User: What surface of the target does this nanobody cover?

Expert: It covers a largely acidic face of bacterial glycine cleavage system H protein, formed by strands, loops and a short helix. All structures and outcomes here are computed, and none comes from a binding measurement.

User: These are the sequences, numbered sequentially rather than by an antibody scheme.

Target: MKYTEEHEWLRVEDDVVVVGITAHASEQLGDVVFVELPEVGTEVSKDDDAVVIESVKAASDILSPLDGEIVEVNEVLADEPGKVNEDPEGDAWFFKIKASDPSQMDDYMDEAAYKKFIG

Starting nanobody: QVQLQESGGGLVQAGGSLRLSCAASGSNFSTNVVGWYRQAPGKEREFVATIRSRGRTGYADSVKGRFTISRDNAKNTVYLQMNSLKPEDTAVYYCAVAERSGLLKIYEYDYWGQGTQVTVSS

The predicted pose of the binder on its target:
Amino acid sequence: MKYTEEHEWLRVEDDVVVVGITAHASEQLGDVVFVELPEVGTEVSKDDDAVVIESVKAASDILSPLDGEIVEVNEVLADEPGKVNEDPEGDAWFFKIKASDPSQMDDYMDEAAYKKFIG
Amino acid sequence: QVQLQESGGGLVQAGGSLRLSCAASGSNFSTNVVGWYRQAPGKEREFVATIRSRGRTGYADSVKGRFTISRDNAKNTVYLQMNSLKPEDTAVYYCAVAERSGLLKIYEYDYWGQGTQVTVSS
């Protein structure tokens, strides 16, 4: 599993990468009240806007961590945004991306490095 | 210090329209995230709409298709056009500004207006 400095986790599943936010990010956001997911089939570059998040106290955007195509989104998050707080590193994944350049994963942190990064 | 002033609220019949304005002083809206929230008596404050610094917008499901958020950078003002109003839209409407908090993409809403009352009668 890989982690970004933007508090995203990236898990490889078959030929796609599953993207979510860490428990750390979920705690910083507070109670999530709104999620807007990207459209399936959207082609993105690294750092393109992907997900809009609003909480009771904050706004956040998830940018795509990779170049690729959005192939699946977790629609339950749009209907039940609070699931982001309940299971951020499990059931509350945001989207799956088919990476066009899998080597971009090599620059991201492993779990030990991420834990050191957040202190 | 950022100060926000909402205006444009009032009494309107169901099916009518109102346009809310949020004017800022002490900050440049073009670099901030702006949100509209509302609170009805006895209920928690709820998200209505957002506009990001680069123009991406988002809407709560209850208002999607009826409300439009927009920004006029020359006037340092954000608008909420509210069409097809329903009695359920009755609330005090607040605009809020989030400035970047550190190096993360999490922007806390540190500045809130005083609110403007919207009342929709049936």

With this nanobody as the baseline, what does R52->S/G58->A in CDR2 do?

Expert: R52 forms salt bridges with target E54 and D61, while G58 grazes target F34 and E36. The design is far less likely to bind, by the model. No reliable pose emerges, plausibly because serine lacks arginine's reach and charge.

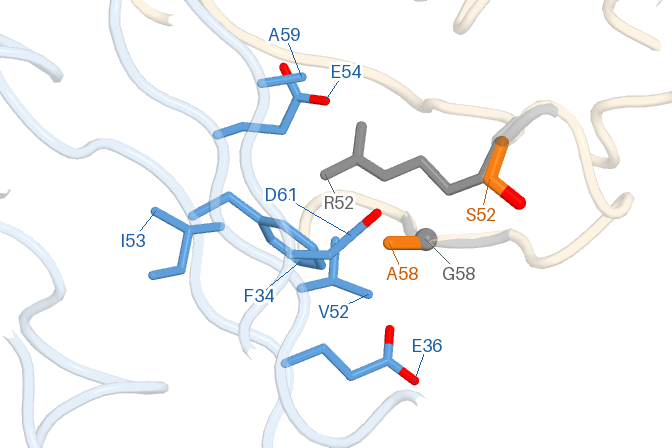
R52->S/G58->A is overlaid on the baseline pose near target E54 and D61, with old side chains gray, new ones orange and target residues blue. Each close-up shows one of several predicted models, with close polar atoms joined by dashes; the text goes by what most predictions agree on, which may be fewer bonds.

User: What about R56->L/Y109->H?

Expert: R56 rests against target D49 and V52. Y109, in CDR3, hydrogen-bonds to target E54 and lies along K57 to A59. Predicted binding is essentially unchanged, so the baseline stays. Leucine keeps the V52 contact, and histidine keeps the E54 bond while reaching the target backbone at S55 and V56, perhaps offsetting what is lost.

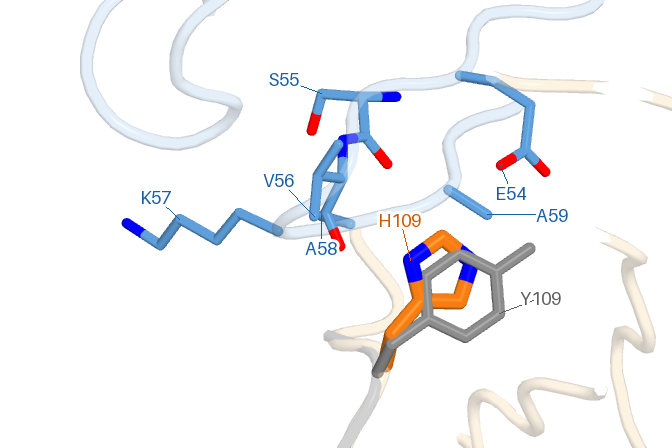
Y109->H is shown with target E54 through A59.

User: And T50->I/I106->T?

Expert: T50 hydrogen-bonds to target E54, and I106 leans on target L29. The pair is predicted to impair binding severely. The complex has no dependable pose; removing a hydroxyl beside an acid or weakening a hydrophobic contact could each be responsible.

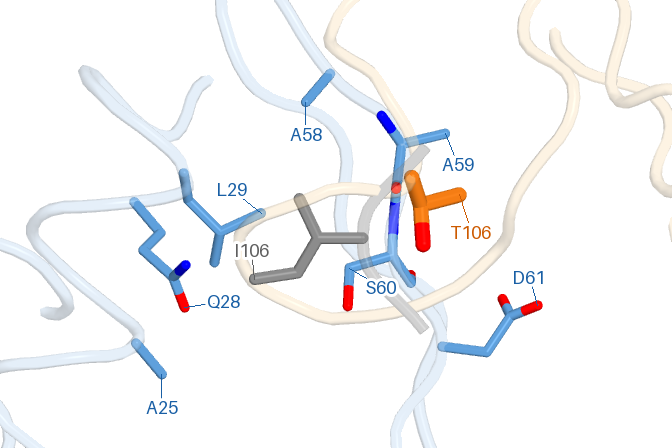
I106->T is overlaid on the baseline pose near target A25, Q28 and L29.

User: How does K105->Y/Y109->L fare?

Expert: K105 touches target E6 and bonds through its backbone to target S60, while Y109 bonds to target E54. By the model, this design is much less likely to bind. Its placement is uncertain. Losing a positive charge near acids may matter, though neither mutation is isolated.

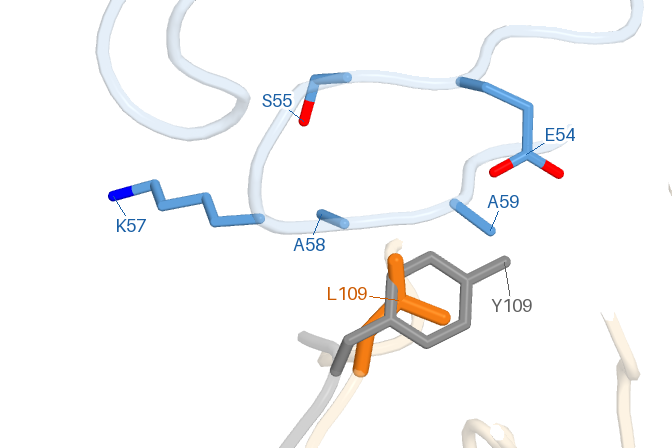
Y109->L appears beside target E54, K57 and A58.

User: What happens with I106->R/Y107->F?

Expert: I106 contacts target L29, and Y107 pairs backbone to backbone with target A59. Binding is predicted to be greatly impaired, with no convincing pose. Phenylalanine can still make that backbone bond, so suspicion falls more on putting a charge against leucine.

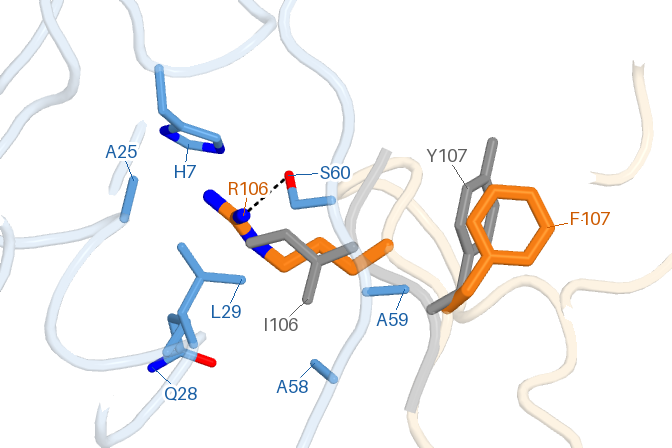
I106->R/Y107->F is shown near target Q28, L29 and A59.

User: What about L103->G/K105->R?

Expert: L103 has no lasting target contact, and K105 meets target E6 and S60. This design is more likely to bind, by the model, and becomes the baseline. R105 forms salt bridges with target E6 and E8 and lies against L63, while G103 only brushes E6. Arginine's broad charged tip probably suits the paired acids, though glycine may also help by freeing the loop.

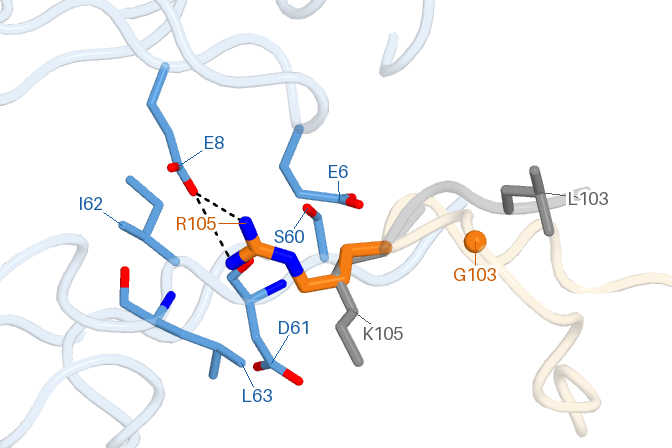
L103->G/K105->R is shown with target E6, E8, S60 and L63.

User: And R52->A/I106->R?

Expert: R52 bridges target E54 and D61, and I106 now touches target Q28 and L29. The prediction is a large impairment of binding. No trustworthy pose remains. Both positions have figured in earlier setbacks, and losing either the salt bridges or the hydrophobic contact could explain this one.

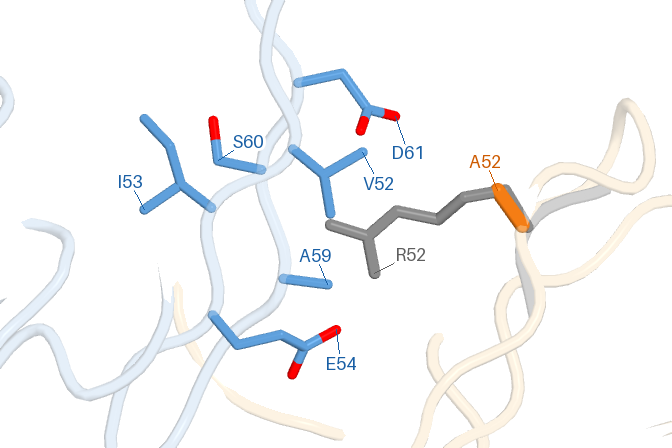
R52->A is overlaid on the baseline pose near target E54 and D61.

User: What does L104->V/E108->I do?

Expert: Both are peripheral: L104 skims target E6, and E108 skims target Q28, K57 and A58. The pair is predicted to improve binding and is carried forward. The contacts hardly change and do not explain the gain, although shedding a negative charge may suit an acidic target.

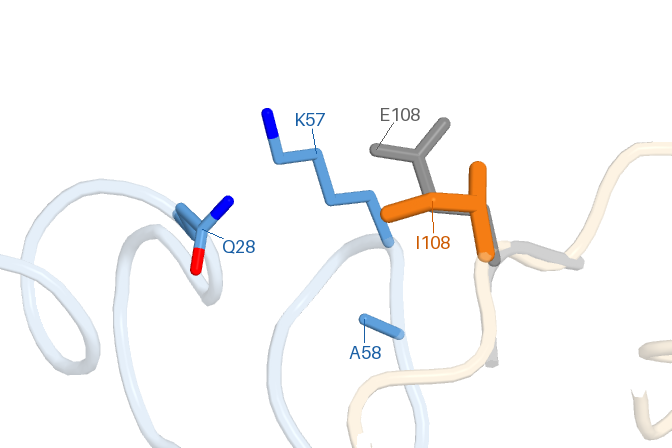
E108->I sits beside target Q28, K57 and A58.

User: How about R54->M/G103->H?

Expert: R54 makes a salt bridge with target D49, and G103 just reaches target E6. By the model, the design is less likely to bind. Methionine holds no lasting contact, while histidine meets target F117. That new contact apparently does not repay the lost charge pair.

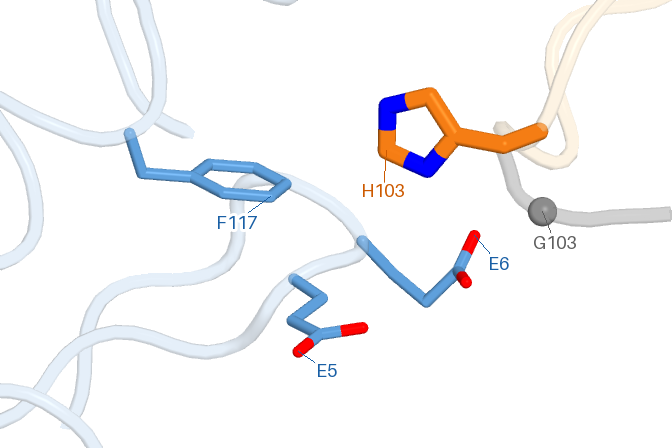
G103->H is shown with target E5, E6 and F117.

User: What about R52->K/Y109->V?

Expert: R52 engages target E54, D61 and the backbone of I53 and S60, while Y109 spans target E54 and K57 to A59. These mutations are predicted to impair binding sharply, leaving no reliable pose. Lysine keeps the charge but may not reproduce arginine's many hydrogen bonds; valine could also contribute.

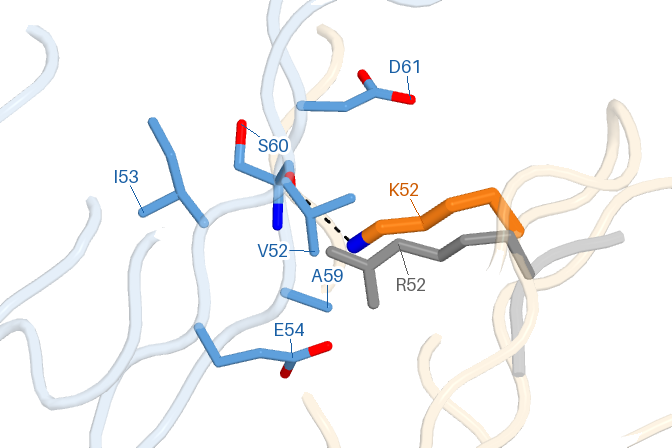
R52->K appears among target I53, E54, S60 and D61.

User: And V104->I/I106->F?

Expert: V104 lightly touches target E6, and I106 nestles against target A25, Q28 and L29. The design is less likely to bind, by the model. Phenylalanine keeps those contacts and adds target S60, while I104 grazes target E5 and E6. The contacts do not explain the decline, though the ring may fit awkwardly.

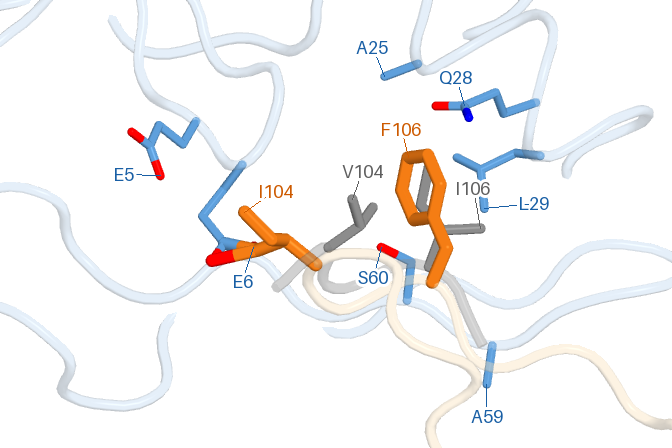
V104->I/I106->F is shown with target E5, E6, A25, Q28 and L29.

User: What happens with I106->G/Y109->W?

Expert: I106 covers target A25, Q28 and L29, and Y109 lies between target E54 and A59. Predicted binding is badly impaired. No pose can be trusted, perhaps because glycine abandons the helix contact or tryptophan crowds its neighbors.

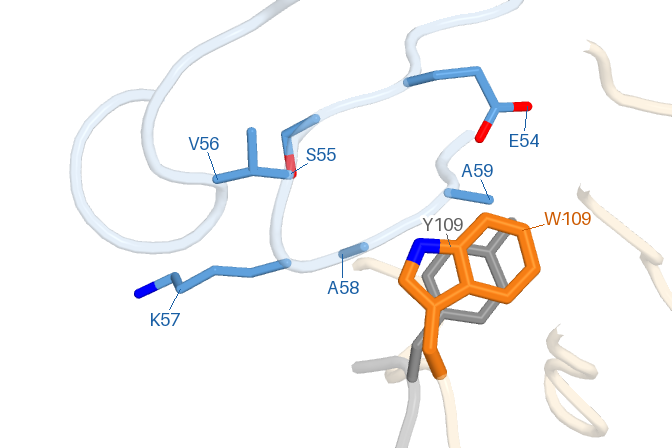
Y109->W is shown with target E54 through A59.

User: How does Y59->V/Y109->I fare?

Expert: Y59, in CDR2, grazes target F34. Y109 bonds to target E54 and pairs with the backbone of target K57. The model makes this design more likely to bind, and it becomes the baseline. V59 still grazes F34. I109 keeps the K57 pairing but gives up the E54 bond, as does nanobody Y37. Meanwhile R54 gains a salt bridge to target D61, and R56 gains one to target D49. A small shift favoring these charge pairs may explain the gain.

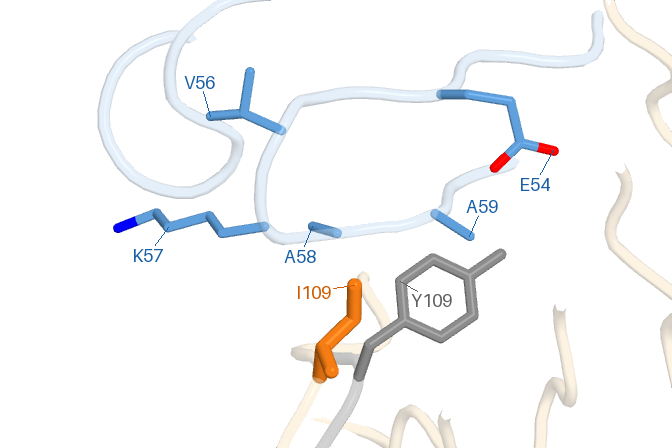
Y109->I appears beside target E54, K57 and A58.

User: What about R52->Y/R54->K?

Expert: R52 pairs with target E54 and D61, and R54 with target D49 and D61. The change is predicted to impair binding. Tyrosine hydrogen-bonds to target E54 and the S60 backbone, but lysine finds no lasting partner, and R105 trades target E8 for D61. Losing the salt bridges from both positions is the likely cost.

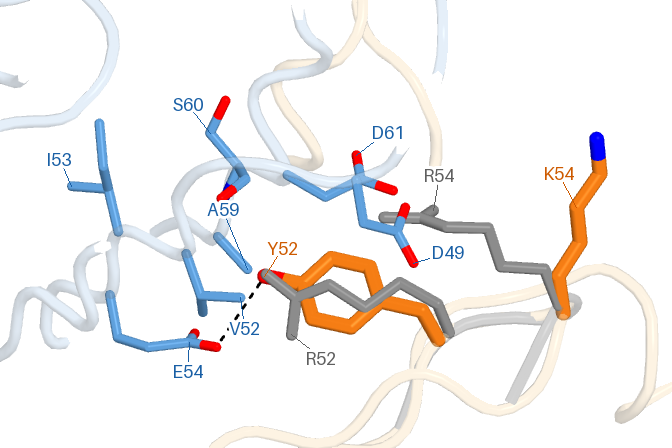
R52->Y/R54->K is shown with target D49, E54, S60 and D61.

User: And R105->P/Y107->T?

Expert: R105 forms a salt bridge with target E8 and backbone bonds to target E6 and S60, while Y107 pairs with the backbone of target A59. This design is far less likely to bind, by the model, and lacks a credible pose. Proline removes both the charge and a backbone hydrogen-bond donor, which could unseat CDR3, though threonine may share the blame.

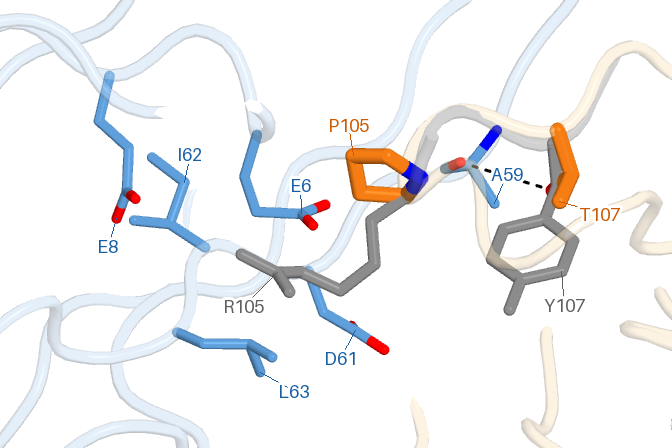
R105->P/Y107->T is shown near target E6, E8, A59 and D61.

User: What does R52->N/R105->E do?

Expert: R52 pairs with target E54 and D61, and R105 with target E8. A large impairment of binding is predicted. Asparagine hydrogen-bonds to target D49 and D61 but makes no salt bridge. E105 keeps the backbone bonds yet places a negative charge near target D61, so repulsion probably compounds the lost attraction.

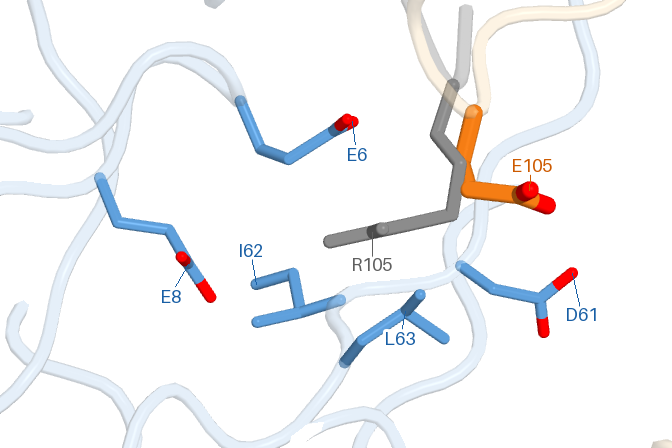
R105->E is shown with target E6, E8, D61 and L63.

User: Which design is best overall?

Expert: The one carrying Y59->V/L103->G/L104->V/K105->R/E108->I/Y109->I. By the model, it is far more likely to bind than the starting nanobody, and its interface is predicted with confidence.

Final nanobody: QVQLQESGGGLVQAGGSLRLSCAASGSNFSTNVVGWYRQAPGKEREFVATIRSRGRTGVADSVKGRFTISRDNAKNTVYLQMNSLKPEDTAVYYCAVAERSGGVRIYIIDYWGQGTQVTVSS

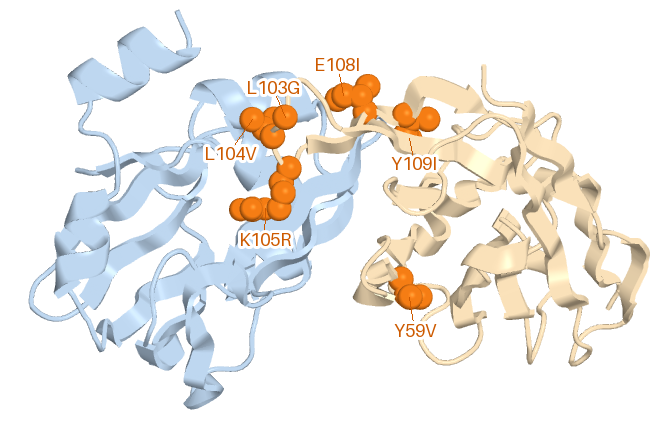
The final complex shows the target in pale blue, the nanobody in pale orange and the side chains that differ from the start as orange spheres.

User: What does this target want from a binder?

Expert: The predictions favor arginines facing its acids, although mutations come in pairs, so individual roles are inferred. Nanobody R52 spans target E54 and D61, R54 and R56 reach target D49, and R100 and R105 engage target E6 and E8 respectively. Every design replacing R52 or R54 fares worse, even with lysine, whereas R56 seems more forgiving.

Around these charges, the predictions favor the hydroxyl of nanobody T50 at target E54, with framework F47 against target F34. They also favor isoleucine at 106 against the target helix, and CDR3 backbone bonds from positions 105, 107 and 109 to target S60, A59 and K57. Position 109 need not be aromatic: isoleucine and histidine are both accommodated, while leucine, valine and tryptophan appear only beside other suspect mutations.

The predictions argue against removing the arginines at 52 and 54, placing an acid or proline at 105, and making 106 tiny, polar, charged or aromatic.